# Substitutions in a minibinder against SixA

The target is the phosphohistidine phosphatase SixA from Pseudomonadota.

Target sequence: MRLTLWRHGEAAHSRPDSERSLTEHGRRHVQASLDLYRSACHQGGLSLPTSCVHSPYMRTHQTASLIASDLGLPEIMAHDGLAPGHADYVAGEFLSDEPGHQLVVGHQPYLSQLIDVWCDTAAHTSLSPSGFAIIELTAPCRGGGELLHHAPEGYLL

Starting minibinder: LLDFDGFSDAEIEARARGNPEAERAFQEAVRIDESAGDDERLRRRAHRLRLKALYILEKAAQQ

Structure prediction before any mutation:
């Protein structure tokens, strides 16, 4: 299966943490990074995502909503295992059972940990807000993935 | 974290018997290696297919 791992856009400082919304800059940065993402998929001969899963947190929901609206995805799904501090993301329980390209909108540090483990790399595959990586995942285990593309900061405005 | 380090082809083949999906993944890995020569990209792909076979067998053992 193919995955895009996307770190949520810049979020405001507010309480509670789970309700922090994207800033105006964060929204514009996600939108600009979508243009880069479409170009990266086209140049790589990669189909766009057909499904989206995100963390239950507001900033990841808002990021996923912007991406899904632009890509024409009819639905986005929250998964509790993608919340910050859950170990369940390590087991890949959020992964779709269907063949295709799944978009995953989540948090650091676990997004970089997944990339480094699955692709068996010591590169410290970093993601700033709106950064993304594209992986071909043959099996959800150490060394079972290949990193196809990495935009650590997305498209900086 | 699943890590399948240290499995031989003989071990994978023996465990895959009776699991058609795992057998297909393993046999594809073997076919790629037979034609890969020194092509590191093809050898890494064949390795990932061995990992796929082991993952399928691990999931089957949990049911």
């Amino acid at each position: 299966m193919r995955l895009t791992l996307w770190r949520h856009g810049e979020a405001a400082h507010s309480r509670p943490d789970s309700e922090r919304s994207l800033t105006e800059h964060g929204r514009r940065h996600v939108q600009a990074s979508l243009d880069l993402y479409r170009s990266a998929c086209h140049q790589g001969g990669l189909s766009l995502p057909t499904s989206c899963v995100h963390s239950p947190y507001m900033r990841t929901h808002q990021t996923a909503s912007l991406i899904a609206s632009d890509l024409g995805l009819p639905e986005i799904m929250a998964h509790d295992g993608l919340a910050p501090g859950h170990a369940d993301y390590v087991a890949g329980e959020f992964l779709s059972d269907e063949p295709g390209h799944q978009l995953v909108v989540g948090h650091q540090p676990y997004l970089s940990q997944l990339i480094d483990v699955w692709c068996d790399t010591a590169a410290h595959t970093s993601l700033s807000p709106s950064g993304f990586a594209i992986i071909e995942l043959t099996a959800p285990c150490r060394g079972g993935g290949e990193l196809l593309h990495h935009a650590p900061e997305g498209y900086l405005l | 974290l699943l890590d399948f380090d240290g499995f031989s082809d003989a071990e994978i083949e023996a465990r895959a018997r009776g699991n058609p999906e795992a057998e297909r993944a393993f046999q594809e890995a073997v076919r790629i290696d037979e034609s890969a020569g020194d092509d590191e990209r093809l050898r890494r792909r064949a390795h990932r297919l061995r990992l796929k076979a082991l993952y399928i067998l691990e999931k089957a053992a949990q049911q």

All structures and binding effects described here are computed predictions, and none has been measured.

## Step 1: S8→T

Binder S8 sits in a loop and makes no lasting contact with SixA. With threonine there, the design ranks about the same, so the starting sequence remains the incumbent. T8 also stays clear of the target, which probably leaves its extra methyl group nothing to contribute.

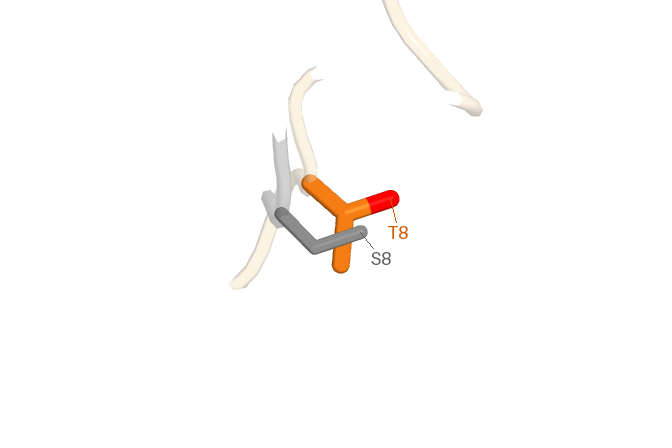
S8→T, with the old side chain gray and the new one orange; target residues, blue in the close-ups, are too distant to appear here. Throughout, dashed lines are the polar contacts of just the one model drawn; a bond that most other predictions lack is treated as absent in the text.

## Step 2: E21→R/K52→R

Binder E21, in helix 2, does not engage the target, while K52, in helix 3, rests against target T138. The pair is expected to enhance affinity and becomes the incumbent.

R52 keeps the contact with T138 and adds a hydrogen bond to its backbone. R21 finds no partner, and binder Y55 loses touch with target A139. Arginine's broad guanidinium group is well suited to reaching a backbone carbonyl, so R52 is a plausible source of the gain, although neither substitution is tested alone.

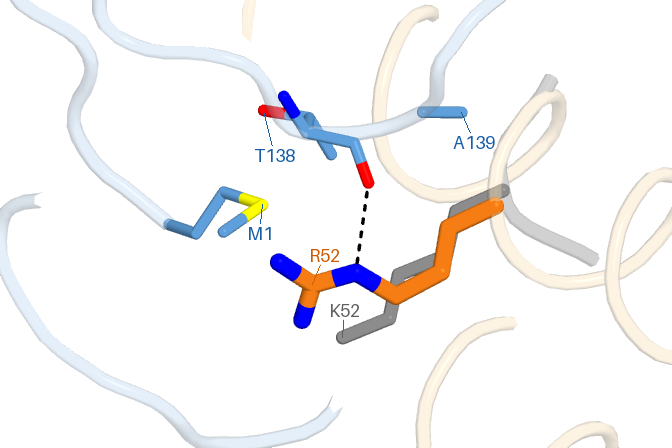
K52→R with target M1, T138 and A139.

## Step 3: L2→A

L2, in the binder's N-terminal loop, lies against target C141 and forms a main-chain hydrogen bond with target R142. Alanine is computed to be unfavorable, and leucine stays. A2 preserves the hydrogen bond, which needs no side chain, but loses C141. A methyl group is probably too short to cover this nonpolar spot.

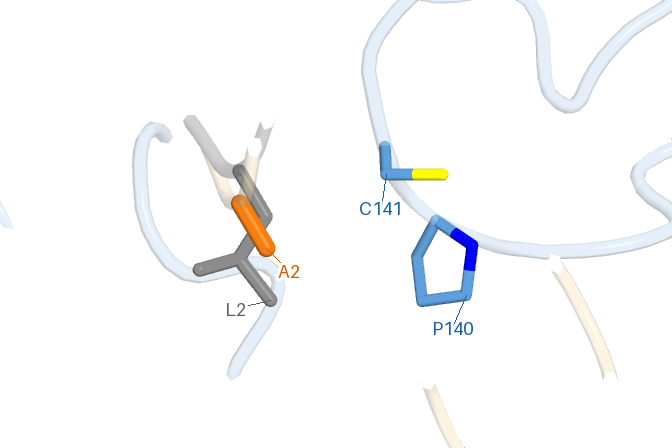
L2→A beside target P140 and C141.

## Step 4: L2→K/R41→Y

Binder L2 contacts target C141 and the R142 backbone, while R41, in binder helix 3, only grazes target E146. The variant ranks worse and is dropped. K2 retains the backbone bond without the C141 contact, and Y41 remains marginal at E146. A charged side chain may be a poor replacement for leucine's compact hydrocarbon, though Y41 could share the responsibility.

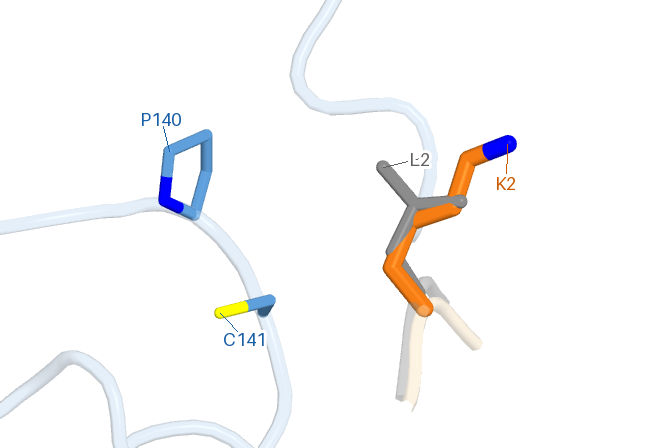
L2→K beside target P140 and C141.

## Step 5: L1→S/D5→H

In the incumbent's N-terminal loop, L1 touches target V90, L114 and V117, and D5 has no consistent partner. The combination is computed to be favorable, and both substitutions carry forward.

S1 touches only V90, H5 stays off the target, and binder L2 loses its contact with target C141. These losses do not explain the gain. They do suggest that a large hydrophobic residue at position 1 is dispensable, and that the C141 contact of L2 does not decide the ranking by itself.

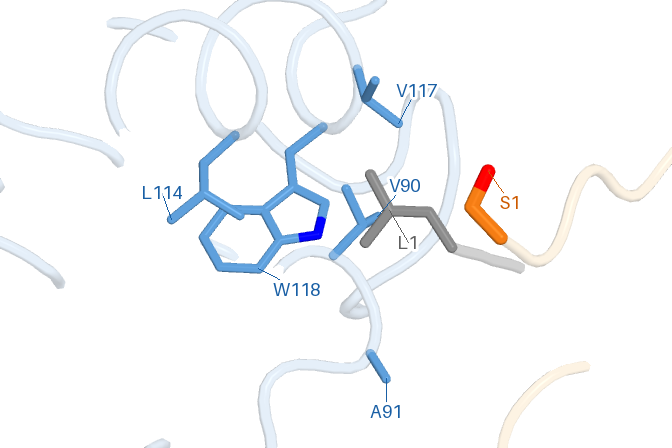
L1→S among target V90, A91, L114, V117 and W118.

## Step 6: L57→V

Binder L57 belongs to helix 3 but lies outside the interface. Valine leaves predicted affinity essentially unchanged and is not kept. V57 does not reach the target either. Binder Y55 regains contact with target A139, apparently to little effect.

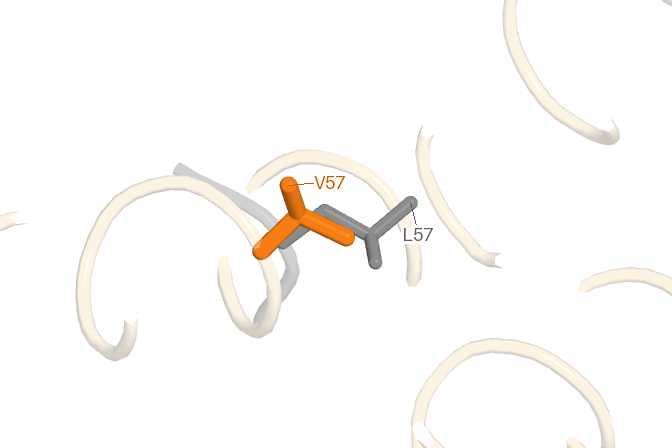
L57→V, with no target residue near enough to draw.

## Step 7: A25→S

A25, in binder helix 2, has no regular contact with SixA. The substitution is computed to be neutral, and the incumbent stands. S25 is similarly uninvolved, so its small polar side chain probably matters little to the interface.

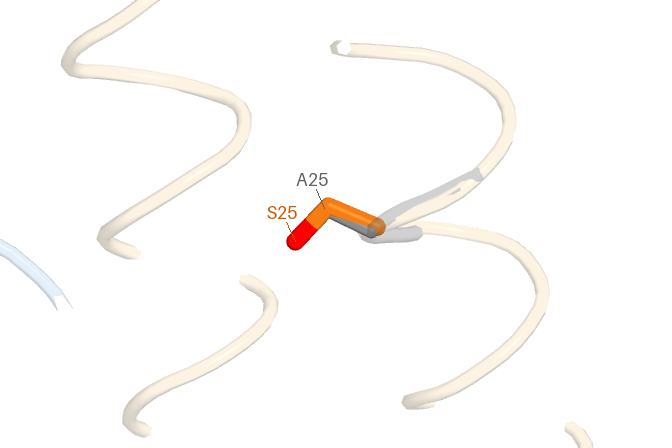
A25→S, with no target residue in drawing range.

## Step 8: L49→V/Y55→F

Both positions lie in binder helix 3, where L49 meets target T138 and Y55 meets target P140. Together these substitutions are expected to reduce affinity, and neither is retained. V49 only brushes T138, while F55 still lies against P140. Valine's shorter reach, its lower helix propensity or the missing tyrosine hydroxyl could each contribute.

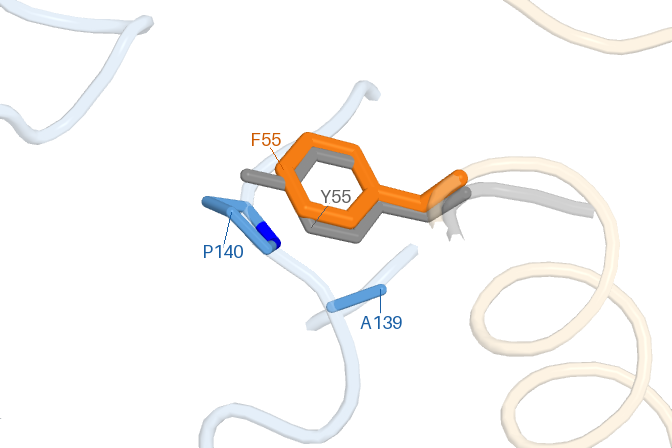
Y55→F with target A139 and P140.

## Step 9: E58→Y

Binder E58, in helix 3, makes no persistent contact with the target. Tyrosine ranks better, giving a new incumbent.

Y58 makes no such contact either. Elsewhere, binder L2 recovers its contact with target C141, and binder S1 leaves target V90. The benefit may be indirect, through altered charge or a small change in how the binder sits, but the contacts do not establish a mechanism.

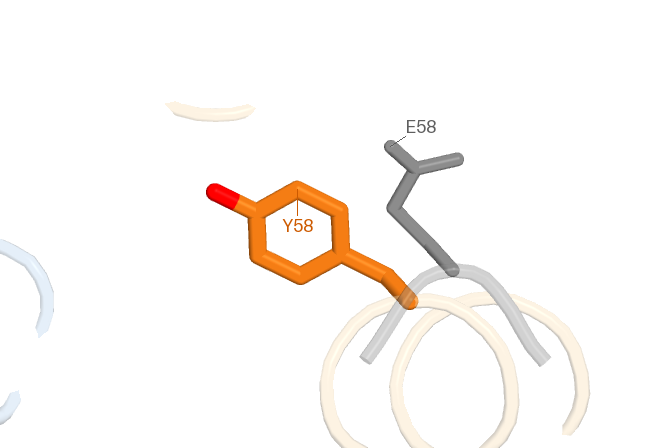
E58→Y, with no target residue close enough to show.

## Step 10: F4→L/Y55→M

F4 in the binder loop rests on target C141, and Y55 in helix 3 rests on the adjacent target residue, P140. Replacing both rings is computed to be strongly unfavorable, and the incumbent is kept. The variant cannot be placed reliably on SixA. Aliphatic side chains may lack the broad, rigid surfaces that fit here, although the two effects cannot be separated.

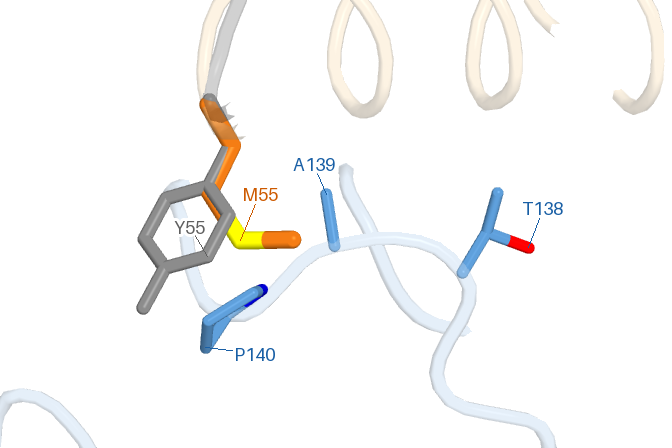
Y55→M overlaid on the incumbent's pose, with target T138, A139 and P140.

## Step 11: R48→E/Y55→E

Binder R48, in helix 3, lies along target T138, G144 and G145 and forms a salt bridge with target E146. Binder Y55 covers target P140. The double glutamate ranks far worse and is discarded. No dependable bound arrangement emerges. Repulsion from E146 and a charge against the nonpolar proline ring are both plausible causes.

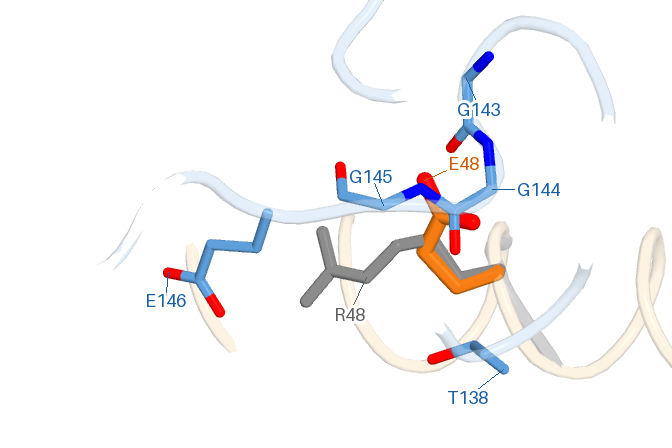
R48→E overlaid on the incumbent's pose, with target T138, G143, G144, G145 and E146.

## Step 12: Y55→K

Here binder Y55, the partner of target P140, changes alone. Lysine is expected to reduce affinity sharply, so tyrosine stays. The binder's position on the target becomes uncertain. Aromatic rings often stack well against proline, and a flexible, charged chain probably cannot reproduce that fit.

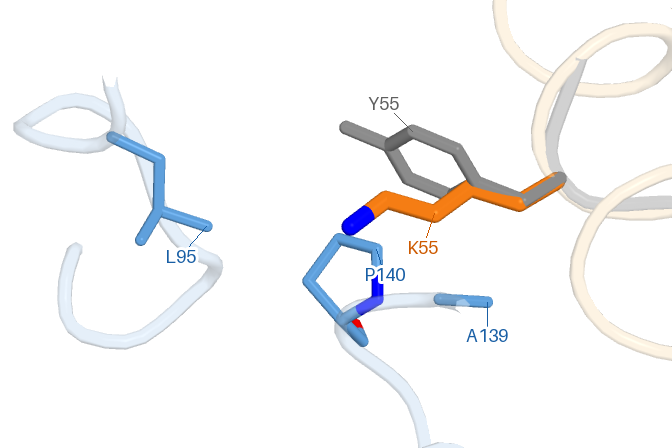
Y55→K overlaid on the incumbent's pose, with target L95, A139 and P140.

## Step 13: F4→Y

This substitution adds a hydroxyl to binder F4, the loop residue whose ring touches target C141. The design ranks far worse and is set aside.

Y4 still touches C141, but its binder neighbor D3 loses both its packing and its salt bridge with target R142. Accommodating the hydroxyl may displace the loop enough to separate the charged pair. A substitution can thus preserve its own contact while disrupting the next residue's.

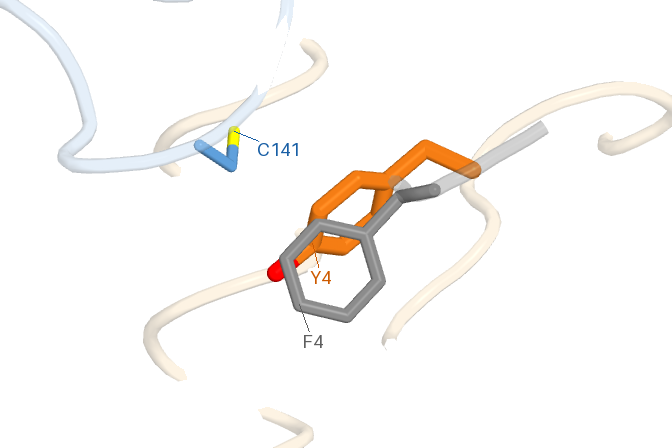
F4→Y next to target C141.

## Step 14: R48→E

Binder R48, which runs along target T138, G144 and G145 and pairs with E146, now changes alone. The charge reversal is computed to be highly unfavorable and is not adopted. The model finds no trustworthy placement, even with binder Y55 intact. Glutamate probably turns attraction to E146 into repulsion, and it also lacks arginine's length.

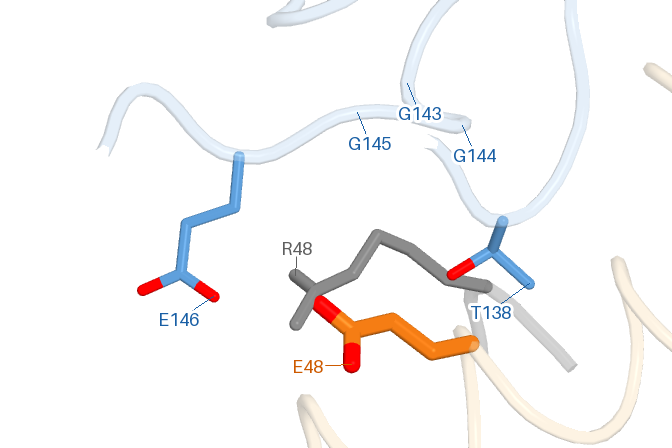
R48→E with target T138, G143, G144, G145 and E146.

## Step 15: L2→I/F4→H

Binder L2 and F4 both touch target C141, and L2 also bonds to the target backbone at R142. A large reduction in affinity is expected from this pair, so the incumbent holds.

Neither I2 nor H4 maintains contact with SixA, and the salt bridge between binder D3 and R142 disappears. Branching next to the backbone at position 2, a smaller and more polar ring at position 4, or both may unseat the loop.

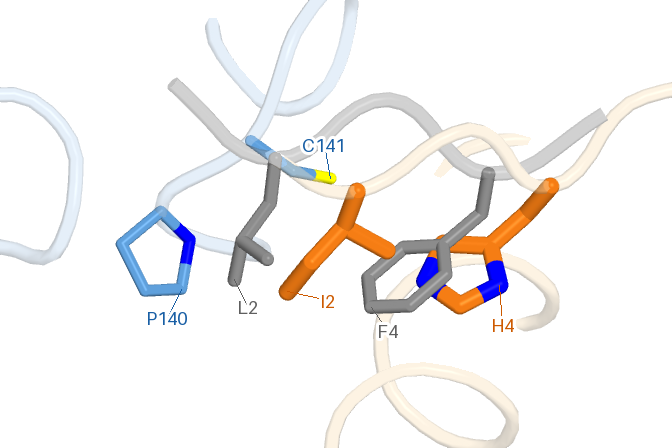
L2→I/F4→H with target P140 and C141.

## Step 16: L2→M/D3→Q

Binder L2 engages target C141 and the R142 backbone, while binder D3 lies against R142 and pairs with its charge. The variant ranks worse and is not carried forward. M2 keeps leucine's interactions, and Q3 still touches R142 but forms no salt bridge. Loss of the negative charge is the likeliest explanation, though a cost from methionine cannot be excluded.

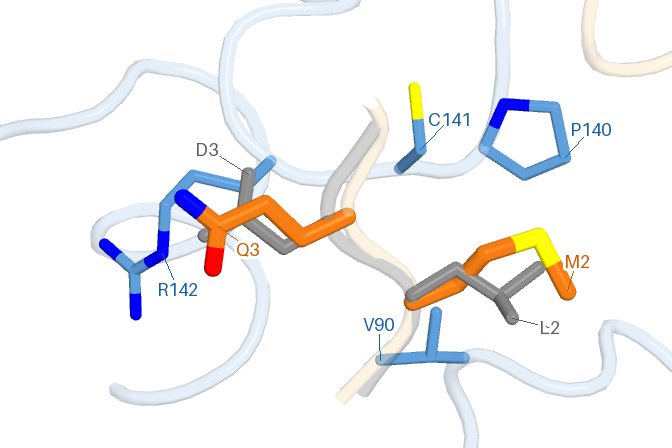
L2→M/D3→Q with target V90, P140, C141 and R142.

## Step 17: R48→M/Y55→W

In the incumbent, R48 spans target T138, G144 and G145 and bridges to E146, while Y55 sits on target P140. These substitutions are computed to be very unfavorable, and both are rejected.

The binder shifts on the target. M48 touches target T138, G143 and G144 without a salt bridge. W55 contacts target M1, L95, S96, D97 and P140 and hydrogen-bonds to the G92 backbone. Binder L2 trades target C141 and R142 for contact with G92 and a main-chain bond to P140. Binder D3 stops lying against R142, and binder R21 bonds to the backbone of target D97.

The missing charge, the bulkier ring or both may drive the shift, and the new contacts apparently fail to compensate for those lost.

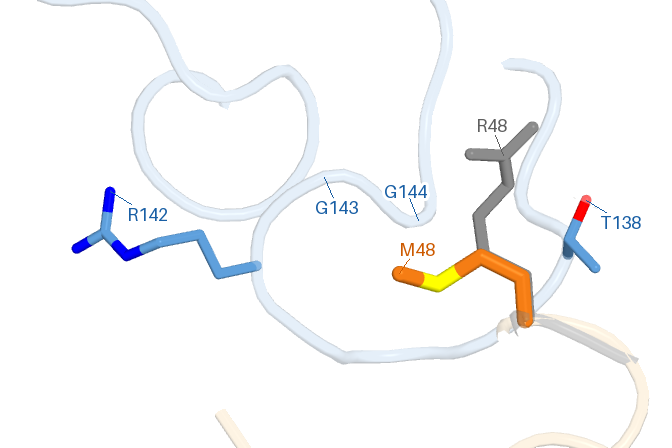
R48→M with the incumbent overlaid on the variant's pose, showing target T138, R142, G143 and G144.

## Step 18: L2→F/L49→Y

Binder L2 meets target C141 and the R142 backbone, and binder L49 meets target T138. Aromatic residues at these positions are expected to reduce affinity, and the leucines stay. F2 keeps the backbone bond but loses C141, while Y49 still touches T138. Position 2 may depend on shape as well as hydrophobicity, although Y49 could also carry a cost.

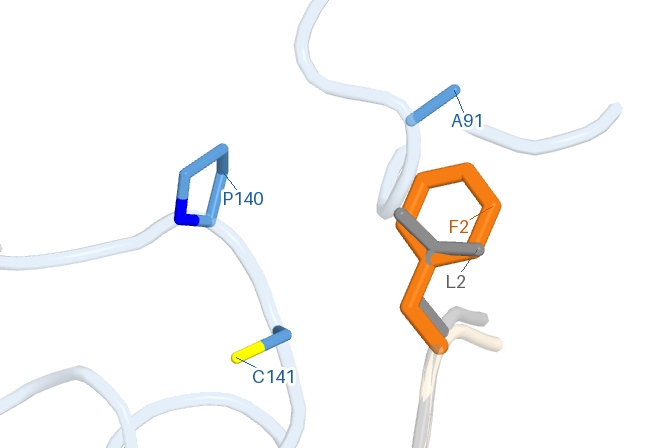
L2→F with target A91, P140 and C141.

## The resulting design: L1→S/D5→H/E21→R/K52→R/E58→Y

The incumbent from step 9 is the best design overall. It ranks far better than the starting minibinder, and its interface is predicted with confidence.

Final sequence: SLDFHGFSDAEIEARARGNPRAERAFQEAVRIDESAGDDERLRRRAHRLRLRALYILYKAAQQ

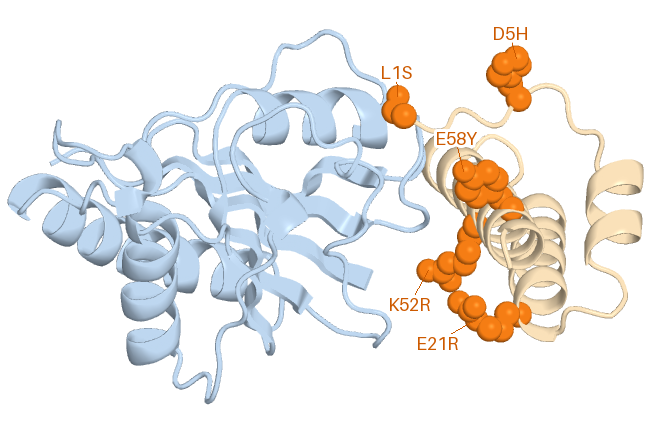
The final complex, with SixA pale blue, the binder pale orange and the side chains that differ from the start as orange spheres.

## What the predictions favor against SixA

The predictions favor a binder that holds the target segment from T138 to E146 with both its N-terminal loop and helix 3. In the loop, they prefer leucine at position 2 and phenylalanine at position 4 against target C141, with an acidic residue at position 3 to pair with target R142. The backbone bond from position 2 to R142 survives several substitutions that rank worse, so it appears insufficient by itself.

In helix 3, the favored residues are arginine at 48 for target E146 and the adjacent glycines, leucine at 49 for target T138, and tyrosine at 55 for target P140. Arginine at 52 adds a bond to the T138 backbone, though its benefit is seen only alongside E21→R. Binder L51 contacts target C141 and G143 but is never varied. Binder Y58 and the S1/H5 pair are favored for reasons the contacts leave open.

The clearest changes to avoid, each computed to be unfavorable alone, are glutamate at 48, lysine at 55, tyrosine at 4 and, less severely, alanine at 2. Paired substitutions also argue against neutralizing D3 or R48. Every variant that replaces binder L2, F4, R48 or Y55 ranks worse, so the predictions favor preserving these close-fitting shapes along with the charges that complement target R142 and E146.